Scientist: What surface does this 72-residue minibinder cover on the 2'-5' RNA ligase from an unclassified Bosea?

The target is: MTPVDVCDLPMPDLSLPQNLRGPPRAGSRESVAIFFALLPEPDTASNIAHLAGDLRAEFNLHGRLRPTRLLHVSLNKVGNFIELPEEIVAAALEAGRMVEAHQFAVSLDRFLSFSGGEPHAFVLCCGEDLAALSTLRRNIDRALKRVGLKPGGQAGSTPHVTILYDRELVPSMGLERPIGWVARDFVLIESFQGQSRYEILGRWPLHPLC

The starting binder is: KKYYVEAYIFYGGDIFYFEFEFETDEDNLNAAALTAFVLELFKEYAIEYPDPDDSGDDDDYPLSYKIYYYEI

Backbone model:
């Protein structure tokens, strides 16, 4: 694994570009993100996508809708890589295999924009009964540590489905009718950034409720 | 003058990497202007390609960056 290290150089002052001659040429290097997630069932994903279109129109948002096939709830981040090491994949798959947890309902009950840095993620948030999801996140975190991986990101973050990014903010509002499904499995995703493409590296069942 | 730029953008728990060549007639590169340009490129990228895995919540969702440039 060779993640890109962050250099502690001083941050320059931010300003809009001024006095530049000729446009700079820009590109991005391909990279992949590896993370555990819950996927909505296909019919539920379609319902989310329809709602997302309606909300985008209602609030005059301009961001492109996240494609239906990319809709998910993130669980645990493994890392970002320019060249994904096979040993990282193997370790993450072993971590997934170790996890035991029960099925649970996922319910999206409100929408809001995250108000951190721009662009703002416009999201559907999971409701307040998060005990089972939090347990799953902790079990995955423990399994990742046992295989020698350092879980990344914000494991305690509010569970949500991102539907678009925009410069505008929408305040938190409840959905008239929550959208949900039963989480029956969880997956390990390889996300090809800039390509709108996920590959499922692994999938593990959650145990049925009694 | 001609510069090679590398930028690392940290957003939503993901790392984004950009590299590009930049040409200007200015005698001195304005680092703040370059930074603002790169951040605007990223914002437009994220809006157009809603791929970022934003597993953070509202209070822990900072955008940060490291930008390097070299005259070539």
């Amino acid at each position: 694994m060779t993640p890109v290290d962050v250099c502690d150089l001083p941050m320059p002052d931010l300003s809009l570009p001024q006095n530049l001659r000729g446009p700079p040429r820009a590109g991005s290097r391909e990279s992949v993100a590896i993370f555990f997630a819950l996927l909505p069932e296909p019919d539920t994903a379609s319902n989310i996508a329809h709602l997302a279109g309606d909300l985008r129109a209602e609030f005059n948002l301009h961001g492109r809708l996240r494609p239906t096939r990319l809709l998910h709830v993130s669980l645990n981040k493994v890392g970002n890589f320019i060249e994904l090491p096979e040993e990282i994949v193997a370790a993450a798959l072993e971590a997934g295999r170790m996890v035991e947890a029960h099925q649970f309902a996922v319910s999206l009950d409100r929408f809001l924009s995250f108000s951190g840095g721009e662009p703002h993620a416009f999201v559907l948030c999971c409701g307040e009964d998060l005990a089972a999801l939090s347990t799953l996140r902790r079990n995955i975190d423990r399994a990742l540590k046992r295989v020698g991986l350092k879980p990344g990101g914000q494991a305690g973050s509010t569970p949500h489905v991102t539907i678009l990014y925009d410069r505008e903010l929408v305040p938190s509002m409840g959905l008239e009718r929550p959208i949900g499904w039963v989480a029956r499995d969880f997956v390990l995703i390889e996300s090809f950034q800039g390509q709108s493409r996920y590959e499922i590296l692994g999938r593990w069942p959650l145990h049925p409720l009694c | 003058k001609k510069y090679y730029v590398e930028a690392y953008i940290f957003y939503g728990g993901d790392i984004f990497y950009f590299e590009f060549e930049f040409e200007t007639d200015e005698d001195n590169l304005n680092a703040a202007a370059l930074t603002a340009f790169v951040l605007e490129l990223f914002k437009e990228y994220a809006i157009e390609y809603p791929d970022p895995d934003d597993s953070g919540d509202d209070d822990d969702y900072p955008l940060s960056y490291k930008i390097y440039y070299y005259e070539i």

Colleague: It covers strands bearing polar and aromatic side chains, and surrounding loops rich in arginine, proline and glycine. Every structure and binding outcome here is computed, with nothing measured at the bench. Each mutant is compared with the parent, the best design so far.

Scientist: In the binder, Ile47 lies against target Pro119 and Tyr165, Asp58 hydrogen-bonds to target Ser115, and Phe18 has no steady partner. Are Phe18Glu, Ile47Met and Asp58Ser together a gain or a loss?

Colleague: A large predicted loss. No reliable pose emerges, so contacts cannot show which swap is responsible.

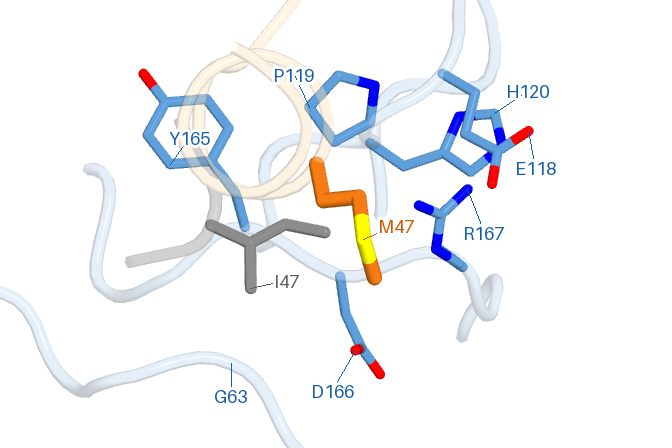
Ile47Met on the parent's pose, old side chain gray and new orange, with target residues including Pro119 and Tyr165 in blue. Throughout, dashed lines are the polar contacts of just the one model drawn; the discussion ignores those that don't recur across predictions.

Scientist: Binder Phe22 rests on target Leu20, and Glu48 grazes target Arg64. Would Phe22Val with Glu48Lys improve on the parent?

Colleague: No, a predicted setback, with uncertain placement. Valine may cover the leucine poorly, or lysine may repel the arginine.

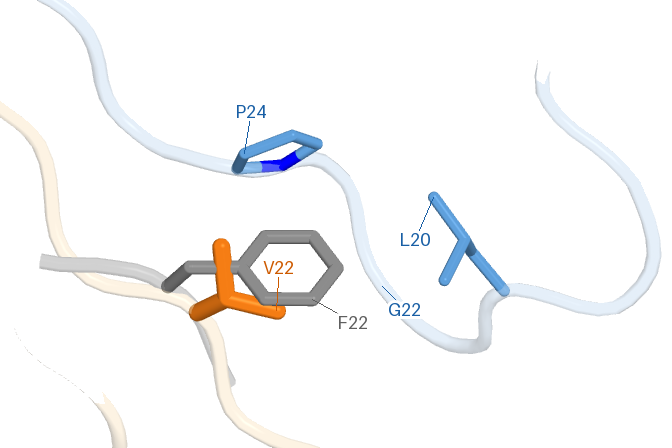
Phe22Val on the parent's pose, beside target Leu20 and Pro24.

Scientist: Binder Glu44 forms a salt bridge with target Arg167, Ala46 brushes target Pro119 and Tyr165, and Phe18 lacks a partner. Do Phe18Gln, Glu44Asp and Ala46Ile retain, exceed or fall short of the parent's binding?

Colleague: They fall far short in the prediction, with no dependable pose. The shorter acid might miss its partner, or the binder's fold might need the phenylalanine.

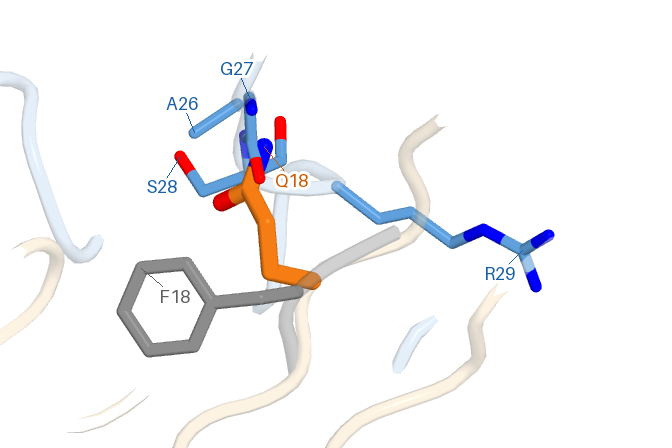
Phe18Gln on the parent's pose, near target Ala26 through Arg29.

Scientist: What's the verdict on Glu21Gln, Phe22Tyr and Asp54Tyr? Binder Glu21 has no lasting contact, Phe22 meets target Leu20, and Asp54 hydrogen-bonds to target His160 and Thr162.

Colleague: Unfavorable: much weaker predicted binding. The geometry is unresolved, but a bulky ring may not fit the aspartate's polar site.

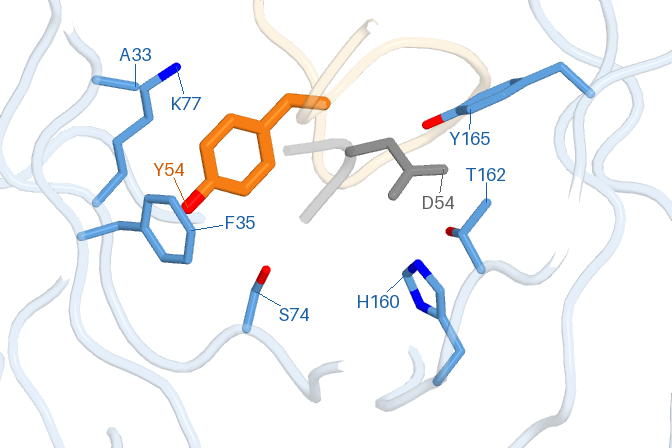
Asp54Tyr among target Phe35, His160 and Thr162.

Scientist: Binder Ile15 skims target Asn80, Asp60 contacts target Gln154, and Tyr68 has no regular partner. Are Ile15Thr, Asp60Asn and Tyr68Thr a gain or a loss?

Colleague: A predicted gain, making this the parent. The binder shifts: its Thr15 keeps light contacts, Asn60 lets go, and Thr68 brushes target Pro3, Val4 and Asp5. Binder Glu19 gains a hydrogen bond to target Ser28, while Glu44 loses its bridge. The repositioning may matter more than any one side chain.

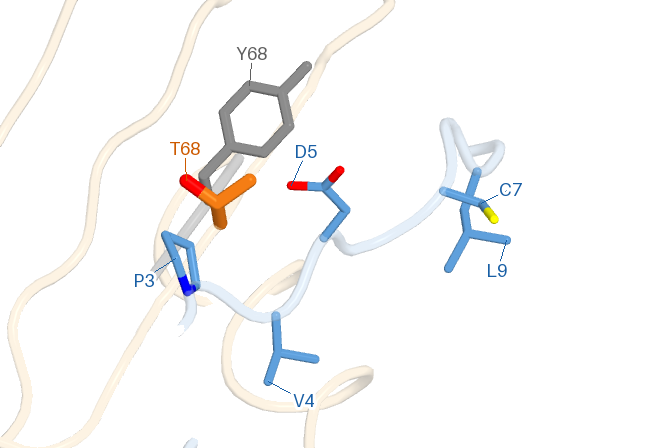
Tyr68Thr beside target Pro3, Val4 and Asp5.

Scientist: Would Glu48Tyr with Asp51Ser be an improvement? Binder Glu48 bonds through its backbone to target Arg64, and Asp51 hydrogen-bonds to the backbone of target Gly194, Gln195 and Ser196.

Colleague: No, a major computed setback, without a credible pose. A carboxylate can accept bonds from several backbone amides at once, which serine probably cannot match.

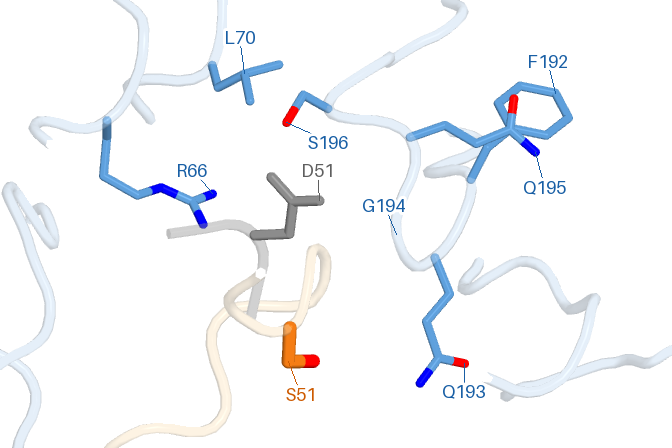
Asp51Ser by target Gly194, Gln195 and Ser196.

Scientist: Binder Pro50 nestles among target Arg64, Arg66 and Tyr165, while Leu34 makes no steady contact. Does Leu34Phe with Pro50Arg match, beat or trail the parent?

Colleague: It is predicted to trail badly, and its placement is unclear. Adding arginine between arginines plausibly causes repulsion.

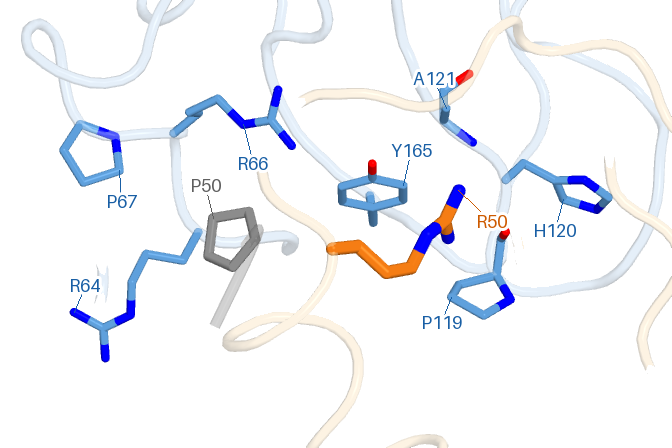
Pro50Arg on the parent's pose, near target Arg64, Arg66 and Tyr165.

Scientist: Binder Glu19 bonds to target Ser28, Leu63 grazes target Glu118, and Tyr65 contacts target Asp8 and Leu9. What's the verdict on Glu19His, Leu63Trp and Tyr65Glu?

Colleague: Unfavorable, with far weaker binding expected and no trustworthy pose. An acid beside target Asp8 is one possible cause.

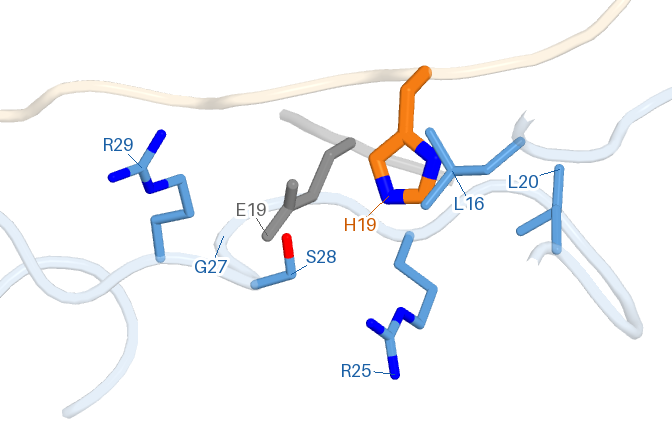
Glu19His near target Arg25, Ser28 and Arg29.

Scientist: Binder Leu41 lies on target Pro24, and Asp53 sits against target Phe35, hydrogen-bonding to His72 and Ser74. Is Leu41Tyr with Asp53Ser a gain or a loss?

Colleague: A computed gain, and both carry forward. Tyr41 spans target Pro23 and Pro24, while Ser53 keeps the same partners, bonding through its backbone. Binder Glu44 regains its bridge, though Asp54 loses a bond to target His160. Aromatic rings suit proline surfaces, and a neutral residue may be easier to bury beside phenylalanine, so either swap could help.

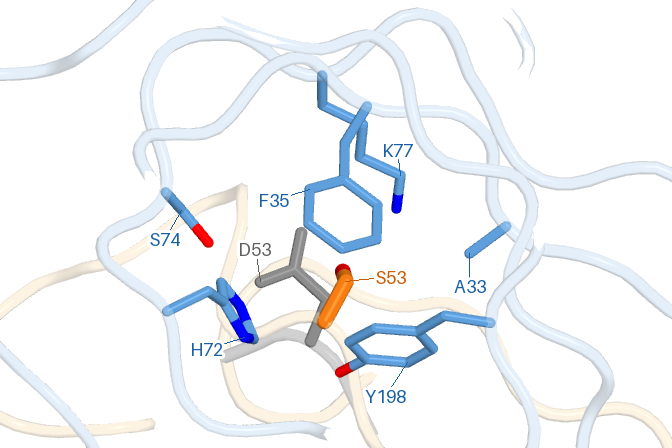
Asp53Ser beside target Phe35, His72 and Ser74.

Scientist: Would Tyr17Asp, Leu34Asn and Asp51Glu improve things? Binder Tyr17 touches target Ile82 and Gln193, Leu34 skims target Leu14, and Asp51 holds the target's Gly194 loop.

Colleague: No, a severe predicted setback, leaving no convincing pose. Glutamate may overreach that loop, or the other swaps may remove useful nonpolar packing.

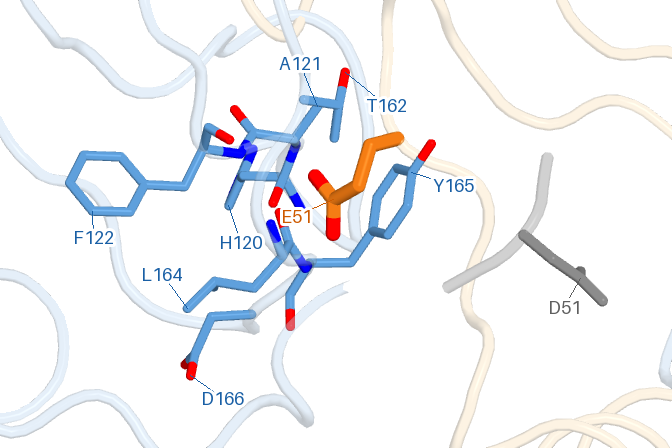
Asp51Glu on the parent's pose, with target His120, Thr162 and Tyr165.

Scientist: Binder Tyr11 lies against target Pro119 and Tyr165 and hydrogen-bonds to that proline's backbone. Binder Glu48 pairs with target Arg64. Does Tyr11Phe with Glu48Leu retain, exceed or fall short of the parent's binding?

Colleague: It falls short in the prediction. Phe11 keeps the packing but lacks the bonding hydroxyl, Leu48 only grazes the arginine, and binder Ala46 loses its packing against target Pro119. Either lost polar interaction could explain it.

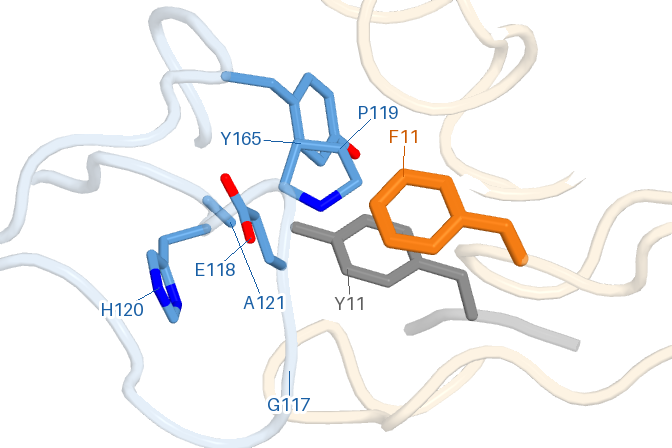
Tyr11Phe against target Pro119 and Tyr165.

Scientist: What's the verdict on Tyr17Ala, Ile47Leu and Leu63Phe? Binder Tyr17 meets target Ile82, Ile47 fits against target Pro119, Tyr165 and Asp166, and Leu63 brushes target Glu118.

Colleague: Unfavorable: much weaker modelled binding, with no settled pose. Isoleucine's particular branching may matter, though so may the missing tyrosine ring.

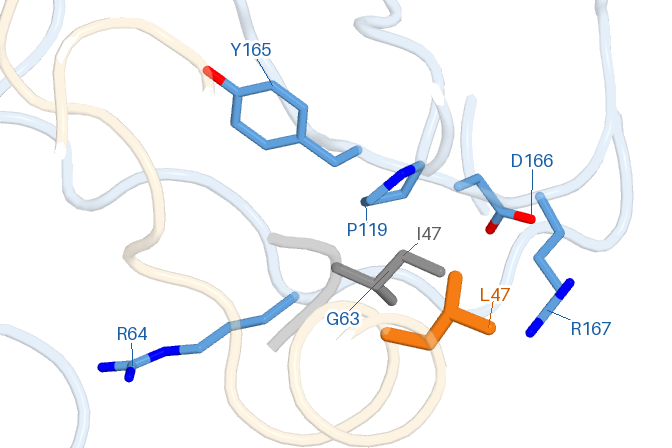
Ile47Leu among target Pro119, Tyr165 and Asp166.

Scientist: Binder Phe18 now rests on target Pro24, while Pro52 contacts target Arg66 and Tyr165. Is Phe18His with Pro52Lys a gain or a loss?

Colleague: A large computed loss. The contacts are uncertain, but lysine could loosen the binder's loop and repel the arginine, while histidine offers less hydrophobic surface.

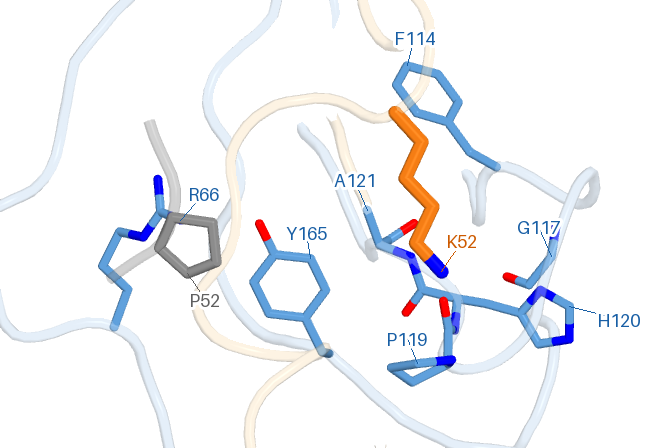
Pro52Lys on the parent's pose, near target Arg66 and Tyr165.

Scientist: Binder Leu29 and Asn30 have no steady partners, and Ala46 touches target Pro119. Would Leu29Ile, Asn30Asp and Ala46Ile improve on the parent?

Colleague: Yes, a predicted improvement, and the new parent. Ile29 and Asp30 stay off the interface, while Ile46 reaches both target Pro119 and Tyr165. Fuller coverage of that patch is a likely reason, though no mutant isolates it. The earlier loss involving Ala46Ile may therefore reflect its companion swaps or the different parent.

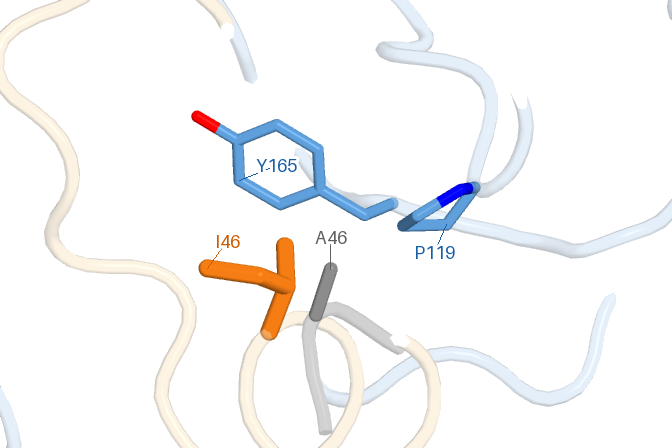
Ala46Ile beside target Pro119 and Tyr165.

Scientist: Binder Phe18 now skims target Gly27, Phe42 grazes target Pro119, and Lys43 bridges to target Glu118, close to target Arg167. Do Phe18Ala, Phe42Lys and Lys43Trp match, beat or trail the parent?

Colleague: They are predicted to trail far behind, with no clear docking. Removing the bridge could hurt, as could stripping rings that may support the fold.

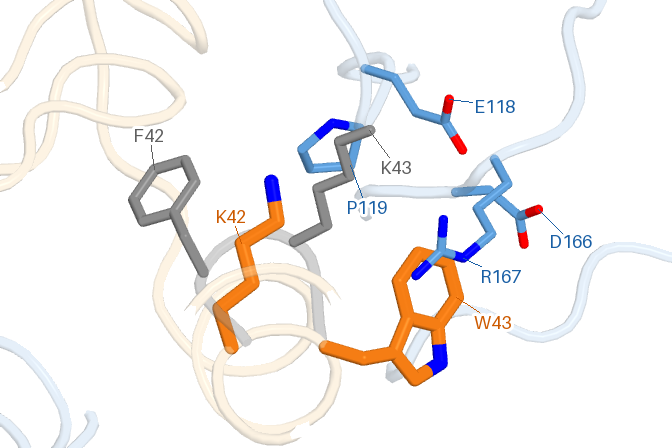
Lys43Trp and Phe42Lys on the parent's pose, near target Glu118, Pro119 and Arg167.

Scientist: What's the verdict on Phe18Arg with Thr35Ile? Binder Phe18 has only that light touch, and Thr35 no consistent contact.

Colleague: Unfavorable, with far weaker binding expected and no reliable pose. The contacts don't explain it. Every mutant replacing Phe18 fares badly, suggesting a structural role, but each carries other swaps.

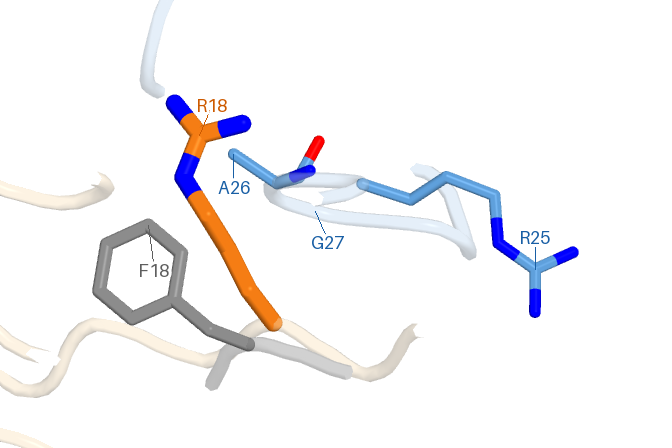
Phe18Arg on the parent's pose, near target Arg25, Ala26 and Gly27.

Scientist: Binder Phe16 lies on target Gln193, Phe37 on target Leu16 and Pro24, and Pro50 on target Arg64, Arg66 and Tyr165. Are Phe16Leu, Phe37Val and Pro50Ala a gain or a loss?

Colleague: A large predicted loss, and the binder shifts. Its Leu16 keeps target Gln193, Val37 trades target Pro24 for Pro17, and Ala50 loses target Arg64. Binder Asp25 also loses its bridge to target Arg21. The smaller side chains probably seat the binder less snugly.

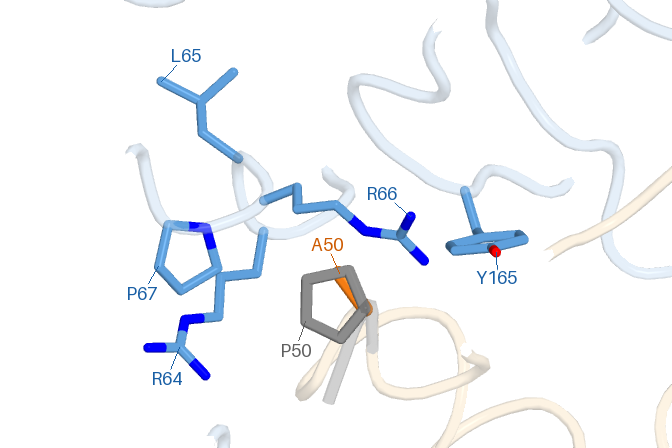
Pro50Ala among target Arg64, Arg66 and Tyr165.

Scientist: Which design comes out best overall?

Colleague: The one carrying Ile15Thr, Leu29Ile, Asn30Asp, Leu41Tyr, Ala46Ile, Asp53Ser, Asp60Asn and Tyr68Thr. It is predicted to bind far better than the start, with a confidently modelled interface.

Its sequence is: KKYYVEAYIFYGGDTFYFEFEFETDEDNIDAAALTAFVLEYFKEYIIEYPDPSDSGDDDNYPLSYKITYYEI

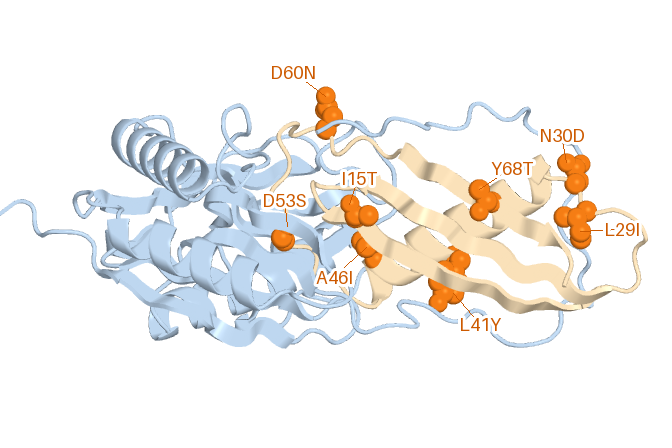
The final complex, target pale blue and binder pale orange, with side chains that differ from the start as orange spheres.

Scientist: So what does this target want from a binder?

Colleague: The predictions favor covering target Pro119 and Tyr165 with branched hydrophobic residues at binder positions 46 and 47, plus Tyr11 with its bonding hydroxyl. Binder aromatics at 22, 37 and 41 cover the target's stretch from Leu16 to Ala26. Charges are complementary: binder Glu40 and Glu44 face target Arg167, Glu48 faces target Arg64, and Lys43 faces target Glu118.

In the binder's long loop, they favor prolines at 50 and 52 against target Tyr165, a short acid at 51 for the target's Gly194 loop, serine at 53 beside target Phe35, and aspartate at 54 for target Arg66 and Thr162.

They argue against new positive charges near the target's arginines, bulky residues in that binder loop, smaller side chains at the packing positions, and replacing binder Phe18. Since the swaps all come in groups, each single-position preference remains an inference.